Engineer: The target is a predicted nucleotidyltransferase from bacteria: MFTETEIQALVNKIVQRIQPEKVIVFGSYAKGTATYKSDLDLFVIKDTYLPPSSRALEVRPLLSQLLLKVDVHVYTPEEVEVYIAEQYSFVYSVMKTGKVWYDKSKAAV

The starting nanobody, numbered sequentially along its chain, is: QLQLVESGGGLVQAGGSMRLSCAASRNVAILVVGWHRQAPGKQRELVAKIRNEGTFYADSVKGRFTISRDNTKNTVYLQMNSLKVEDTAVYYCAALDPRSRQGYWGQGTQVTVSS

Analyst: All structures and binding outcomes here come from computed models of the complex, not from measurements.

Engineer: The first candidate combines L96R and R101K. Binder Leu96 rests against target Tyr49 and Thr76. Binder Arg101 touches target Pro52, Tyr75 and Tyr83, forms a salt bridge with Glu79, and hydrogen-bonds to Tyr75 and the Val74 backbone, close to the like-charged Arg55. What happens?

Analyst: It is predicted to bind far worse, so the start remains the parent. No reliable binding pose emerges. Either swap could be responsible, as one puts charge into a nonpolar contact and the other reduces hydrogen-bonding capacity.

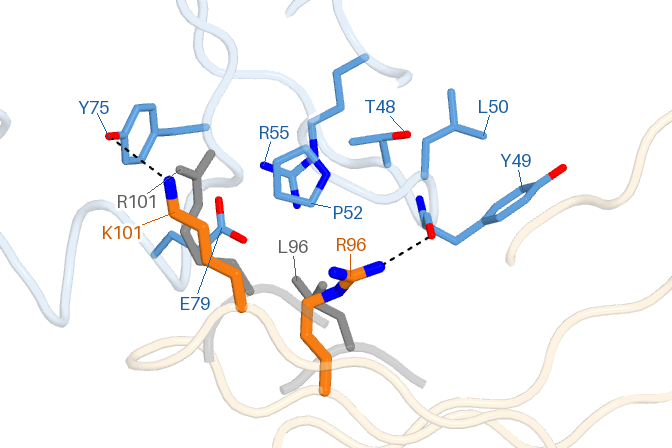
L96R and R101K near target Tyr49 and Glu79, with old side chains gray, new ones orange and target residues blue. Each close-up shows one of several predicted models, with close polar atoms joined by dashes; only those that persist from model to model count as bonds in the text.

Engineer: What about V32N with R51F? Both original residues touch target Glu78, and Arg51 pairs with its charge.

Analyst: Predicted affinity falls sharply. The nanobody's placement becomes uncertain, so disrupted packing and charge pairing around Glu78 is only a possible explanation.

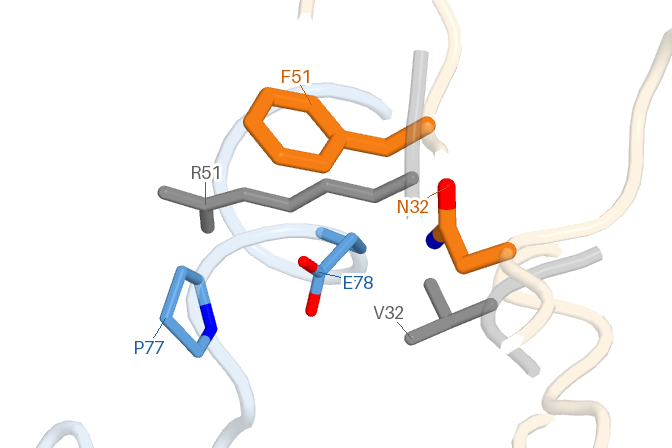
V32N and R51F beside target Pro77 and Glu78.

Engineer: Next is P98N with R101I. Binder Pro98 lies against target Glu78, Glu79 and Val82, sharing Glu79 with binder Arg101.

Analyst: This is expected to be a much weaker binder, with no dependable pose. Losing proline may loosen the CDR3 loop, and isoleucine cannot form a salt bridge, but this pair doesn't separate those effects.

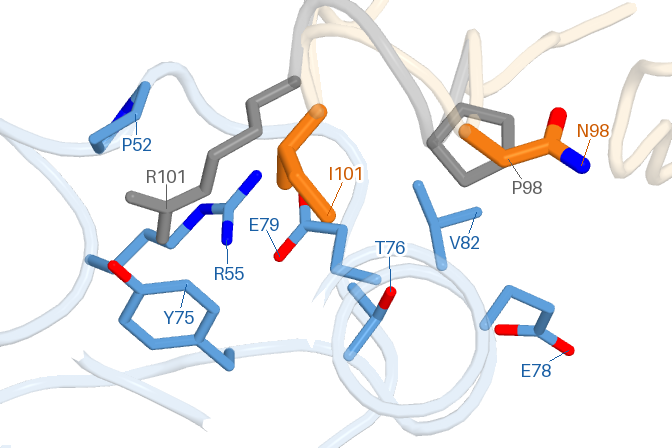
P98N and R101I laid onto the parent's pose, near target Tyr75, Glu79 and Val82.

Engineer: And R51Y with P98S, replacing two residues that meet target Glu78?

Analyst: Predicted affinity is about unchanged, and the parent stays. Binder Tyr51 touches Glu78 without the salt bridge, while Ser98 keeps target Glu78 and Glu79 but loses Val82. Apparently neither that bridge nor the proline is indispensable here.

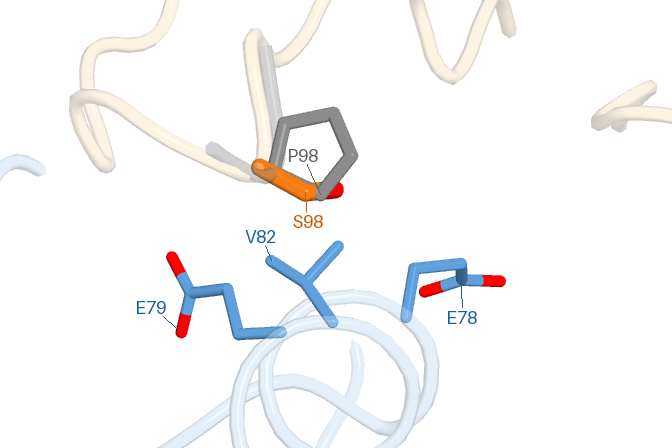
P98S beside target Glu78, Glu79 and Val82.

Engineer: What does L96W do alone, where leucine contacts target Tyr49 and Thr76?

Analyst: It is strongly disfavored by the calculation, and the binding arrangement is unresolved. Tryptophan is also hydrophobic, which suggests that size and shape matter at this position.

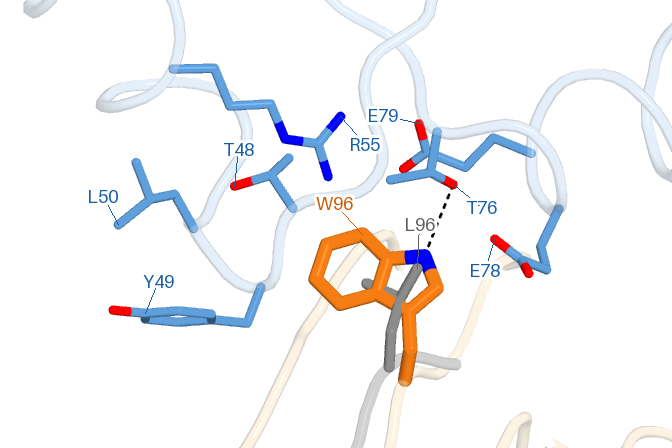
L96W among target Tyr49, Arg55 and Thr76.

Engineer: K49F and R101Q replace the binder's salt-bridge partners for target Asp47 and Glu79, respectively. How do they fare?

Analyst: The candidate is predicted to bind much worse, and its contacts can't be trusted. Removing positive charges that face an acidic surface is a plausible cause, though neither swap is isolated.

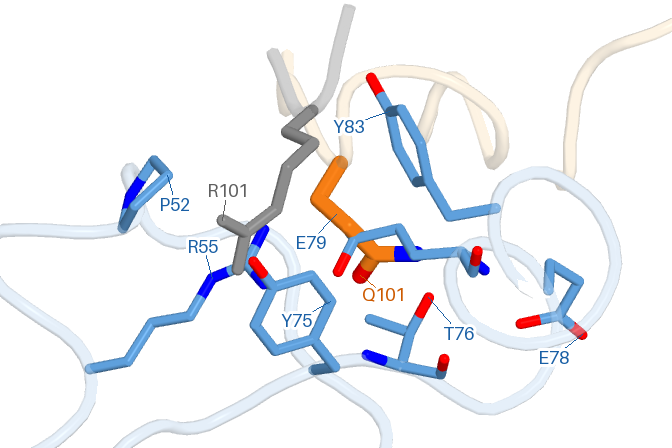
R101Q laid onto the parent's pose, near target Tyr75, Glu79 and Tyr83.

Engineer: How about V32L, at the CDR1 valine touching target Glu78?

Analyst: It is expected to bind about equally well and isn't carried forward. Leucine touches target Asp47 and Tyr49 instead, perhaps an even trade in packing.

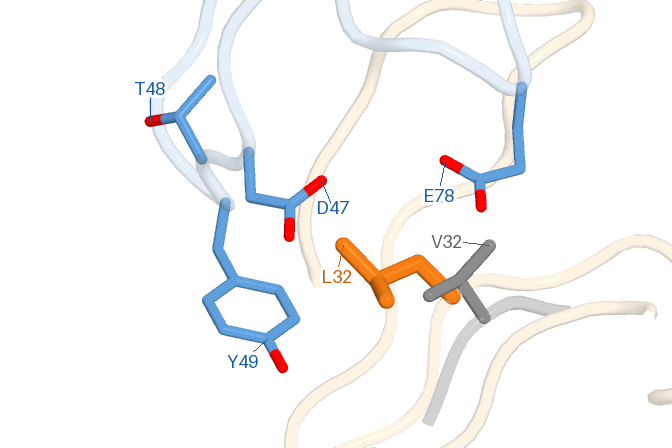
V32L near target Asp47, Tyr49 and Glu78.

Engineer: What about R101I by itself? That arginine reaches target Pro52, Val74, Tyr75, Glu79 and Tyr83.

Analyst: Predicted affinity drops steeply, leaving no credible pose. This swap is therefore damaging even without P98N. A short, branched hydrocarbon probably cannot replace arginine's combination of reach, charge and hydrogen bonding.

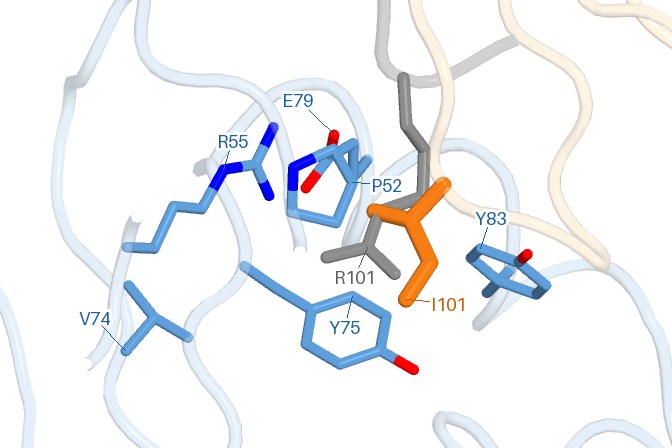
R101I among target Pro52, Val74, Tyr75, Glu79 and Tyr83.

Engineer: P98I with R101Y changes the proline against target Val82 and the arginine paired with target Glu79. What follows?

Analyst: The pair is computed to be highly unfavorable, and the docking is uncertain. Tyrosine offers a ring and a hydroxyl but no positive charge, which may matter beside Glu79. P98I could also contribute.

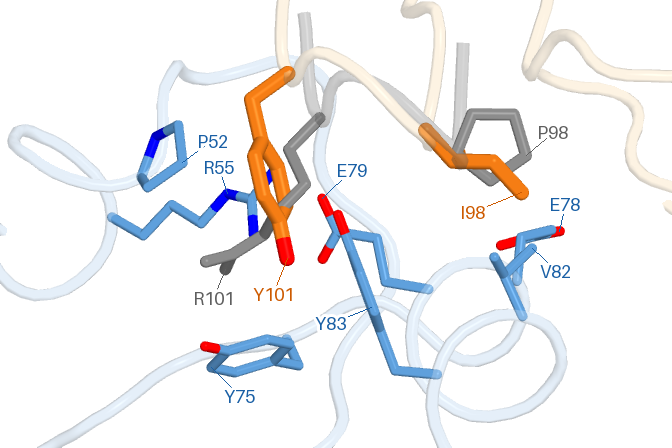
P98I and R101Y near target Tyr75, Glu79 and Val82.

Engineer: And G34L with R101P? Binder Gly34 makes a backbone hydrogen bond to target Tyr49, while Arg101 engages the patch around target Tyr75.

Analyst: This is expected to be a far weaker binder. Without a trustworthy pose, I can only infer that leucine might crowd Tyr49, while proline removes arginine's polar contacts and constrains the loop.

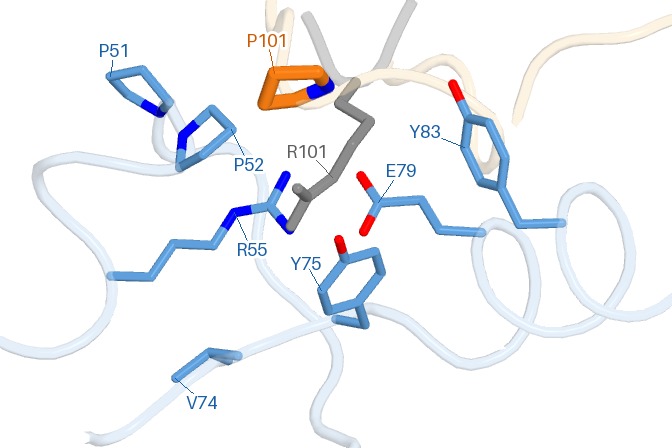
R101P laid onto the parent's pose, near target Pro52, Tyr75 and Glu79.

Engineer: N52R and F56N change CDR2 residues that have no consistent contact with the target. What is the result?

Analyst: Predicted affinity rises, and this becomes the parent. Binder Arg52 forms a salt bridge with target Glu81, while binder Asn56 makes no lasting contact. The added charge pair is the likelier explanation, but the swaps aren't tested separately.

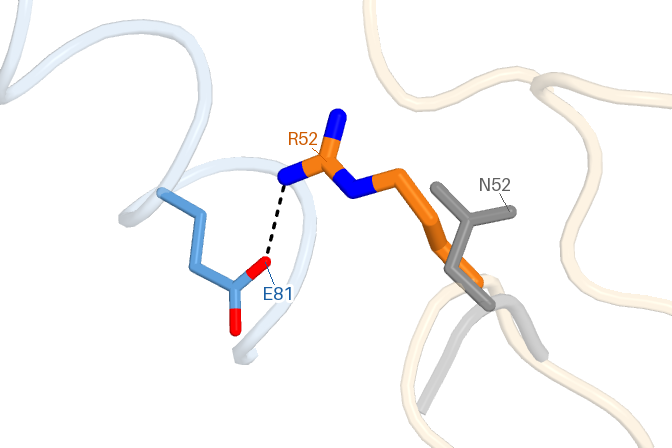
N52R beside target Glu81.

Engineer: Next come R51K and A94L. In this parent, Arg51 bridges to target Asp47 and Glu78, and binder Ala94 sits against target Tyr49.

Analyst: That is predicted to bind worse. Lys51 keeps only the Glu78 bridge, Leu94 still touches Tyr49, and binder Arg101 loses a backbone hydrogen bond to target Arg55. Lysine's shorter reach or leucine's bulk could be the cause.

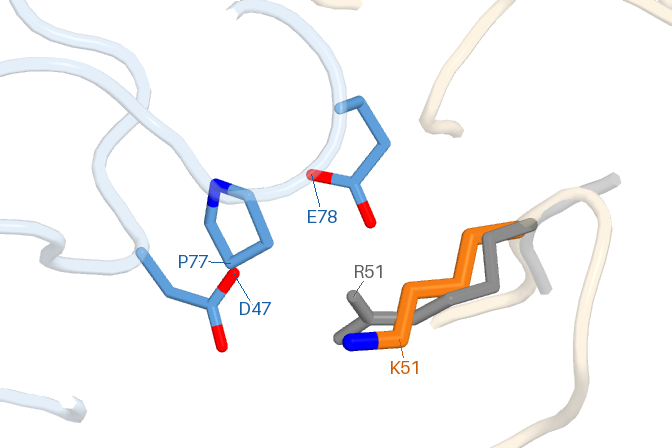
R51K near target Asp47, Pro77 and Glu78.

Engineer: What about P98K with R99V? Both original residues touch target Val82, and Arg99's backbone hydrogen-bonds to target Tyr83.

Analyst: The calculation strongly disfavors it. Lys98 keeps proline's contacts, and Val99 keeps the backbone bond but loses Val82. Elsewhere, binder Arg51 trades target Asp47 for Glu81, binder Lys49 gains target Glu78, binder Arg52 loses Glu81, and binder Arg101 loses its bond to target Arg55. These mixed shifts don't clearly explain so large a drop.

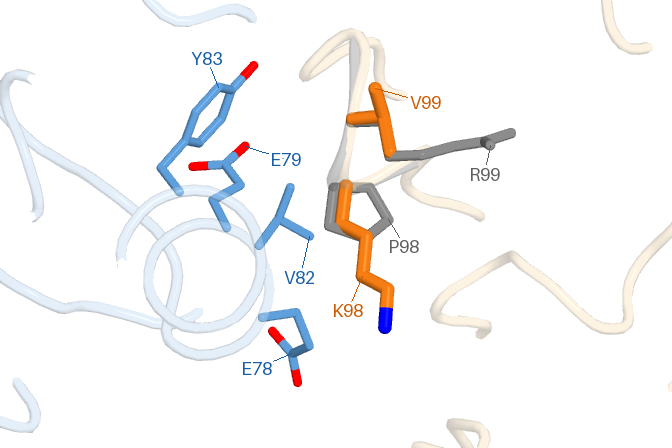
P98K and R99V beside target Glu78, Glu79, Val82 and Tyr83.

Engineer: And A94Y with Q102M? The alanine contacts target Tyr49, while the glutamine only grazes target Pro51 and Pro52.

Analyst: Predicted affinity falls. Binder Tyr94 touches Tyr49 and hydrogen-bonds to its backbone, Met102 has no persistent contact, and binder Arg99 gains a bridge to target Glu86. However, binder Leu96 loses Tyr49, and Arg101 loses target Tyr83 and the Arg55 bond. The larger ring may gain its bond at its neighbors' expense, though Q102M could share the cost.

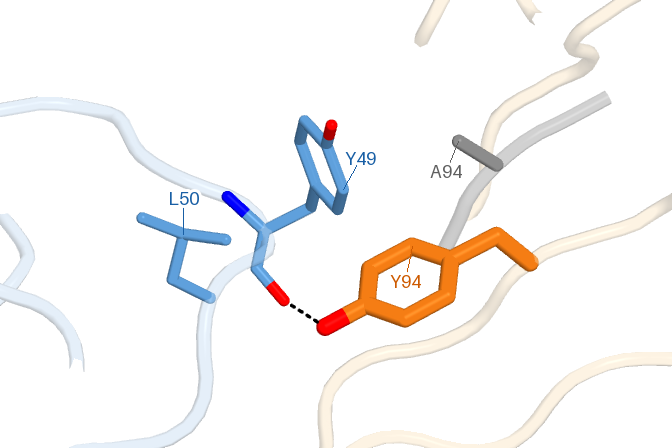
A94Y beside target Tyr49 and Leu50.

Engineer: How do G54R and R99E fare? Binder Gly54 has no regular target partner, and Arg99 meets target Val82 and Tyr83.

Analyst: This is expected to be a stronger binder and becomes the parent. Binder Arg54 bridges to target Glu81. Binder Glu99 loses Val82 but keeps the Tyr83 bond, which uses its backbone.

Binder Arg51 also switches its bridges from target Asp47 and Glu78 to Glu81, which binder Arg52 releases. Binder Lys49 gains a bridge to Glu78, and binder Leu46 settles against Asp47. Better charge pairing across this acidic patch may explain the gain, but neither swap can take sole credit.

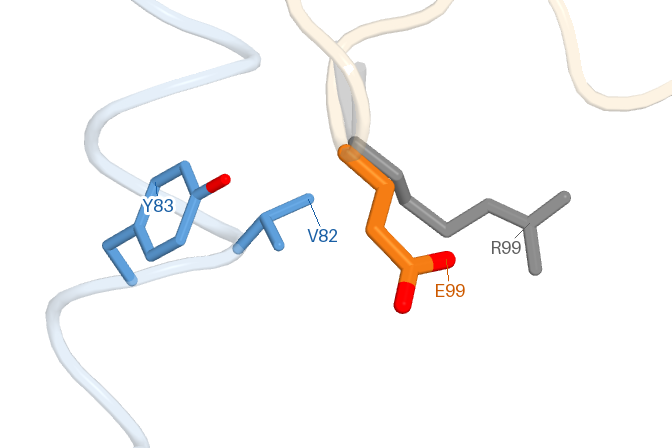
R99E beside target Val82 and Tyr83.

Engineer: V32Y and P98R both replace compact residues lying against target Glu78. What happens?

Analyst: The candidate is predicted to bind far worse, with no well-defined pose. Added bulk at either site may outweigh any attraction between arginine and the nearby acids.

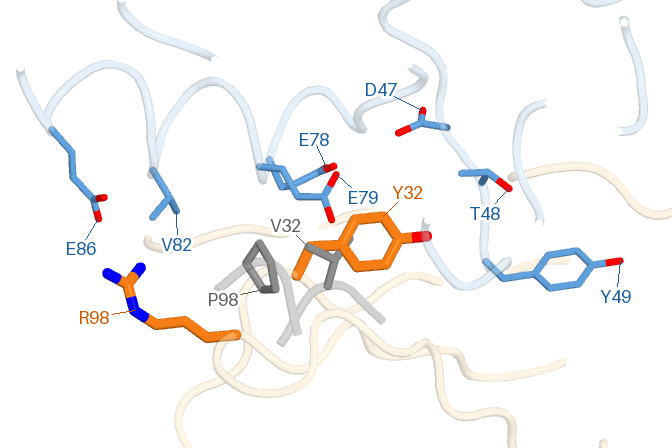
V32Y and P98R near target Asp47, Tyr49, Glu78 and Val82.

Engineer: What about G103A, where the binder's glycine just brushes target Tyr49?

Analyst: It is computed to be favorable and is carried forward. Ala103 now rests against Tyr49, and binder Val32 gains a backbone hydrogen bond to the same residue. The added methyl probably fills a small gap, and it may also steady the loop.

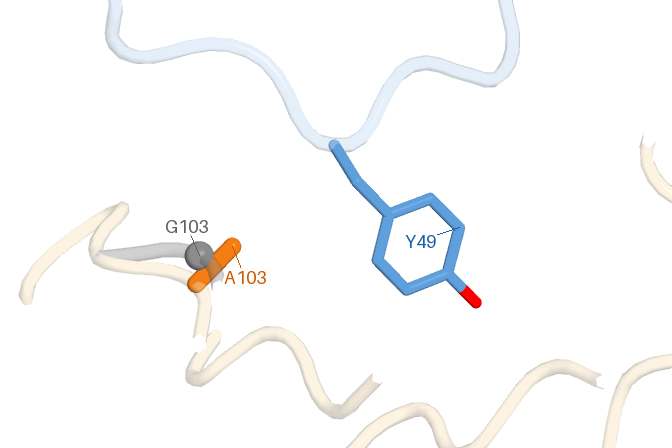
G103A beside target Tyr49.

Engineer: Next is R51Y with A94I. Binder Arg51 now touches target Glu78 and bridges to Glu81, and Ala94 still meets target Tyr49.

Analyst: This is expected to be a weaker binder. Both positions keep their packing, but the bridge goes. Binder Val32 and Gly34 lose their backbone bonds to Tyr49, and binder Leu46 leaves target Asp47. R51Y is tolerated alongside P98S, so crowding by isoleucine is plausible, although that comparison involves a different parent.

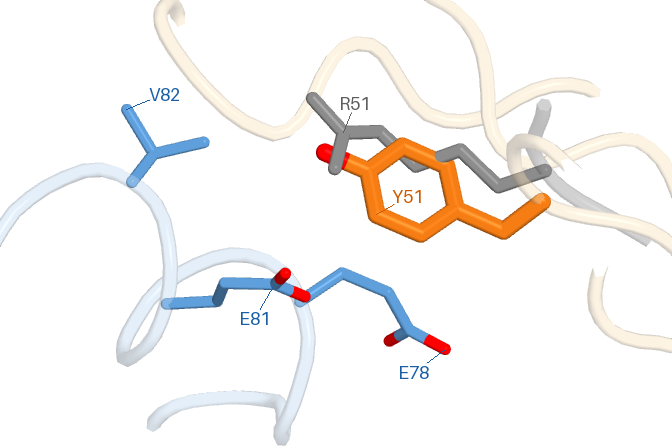
R51Y near target Glu78, Glu81 and Val82.

Engineer: And R54Y with R101K, replacing the arginines paired with target Glu81 and Glu79?

Analyst: Predicted affinity falls a long way, and the nanobody can't be placed reliably. Lysine keeps the charge but lacks arginine's flat, hydrogen-bonding guanidinium group, which may matter. Losing the charge at binder position 54 could also hurt.

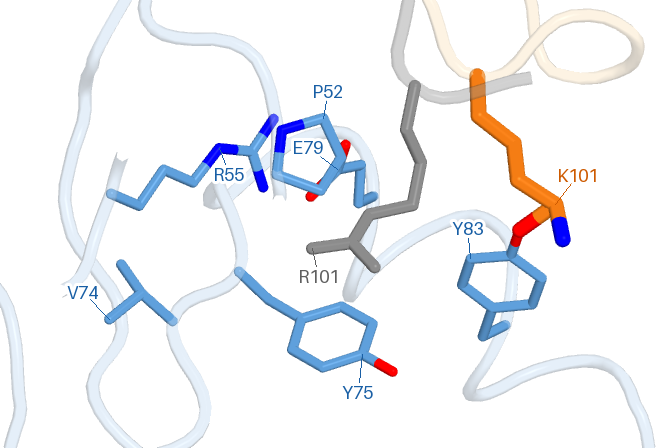
R101K among target Pro52, Val74, Tyr75, Glu79 and Tyr83.

Engineer: Which design comes out best overall?

Analyst: The one carrying N52R, F56N, G54R, R99E and G103A. It is predicted to bind far better than the start, with a confidently modelled interface.

Its sequence is: QLQLVESGGGLVQAGGSMRLSCAASRNVAILVVGWHRQAPGKQRELVAKIRRERTNYADSVKGRFTISRDNTKNTVYLQMNSLKVEDTAVYYCAALDPESRQAYWGQGTQVTVSS

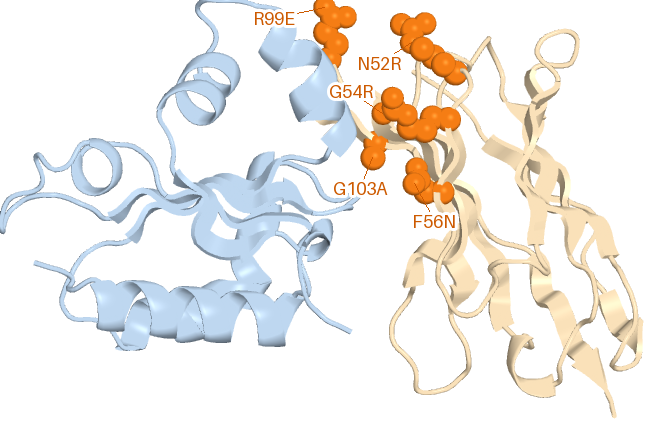
The whole final complex, with the target pale blue, the binder pale orange and side chains that differ from the start as orange spheres.

Engineer: So what does this target want from a binder?

Analyst: The predictions favor arginine at binder position 101, lying against target Pro52, Tyr75 and Tyr83 while bonding to Glu79 and the Val74 backbone. Every candidate replacing it is predicted to bind far worse, though only isoleucine is tested alone.

They also favor a close fit around target Tyr49, with backbone hydrogen bonds from binder Val32 and Gly34, aromatic packing from His36 and Trp105, and modest nonpolar side chains at Ala94, Leu96 and Ala103. The target's acidic patch appears to suit a positive CDR2, with binder Lys49 facing target Asp47 and Glu78, and binder Arg51 and Arg54 facing target Glu81. Binder position 98 seems to need something compact, such as proline or serine, while position 99 holds target Tyr83 through its backbone.

The predictions argue against replacing binder Arg101 or putting tryptophan at 96. Extra bulk at binder positions 34, 94 and 98 also looks unfavorable, though that evidence comes only from paired swaps.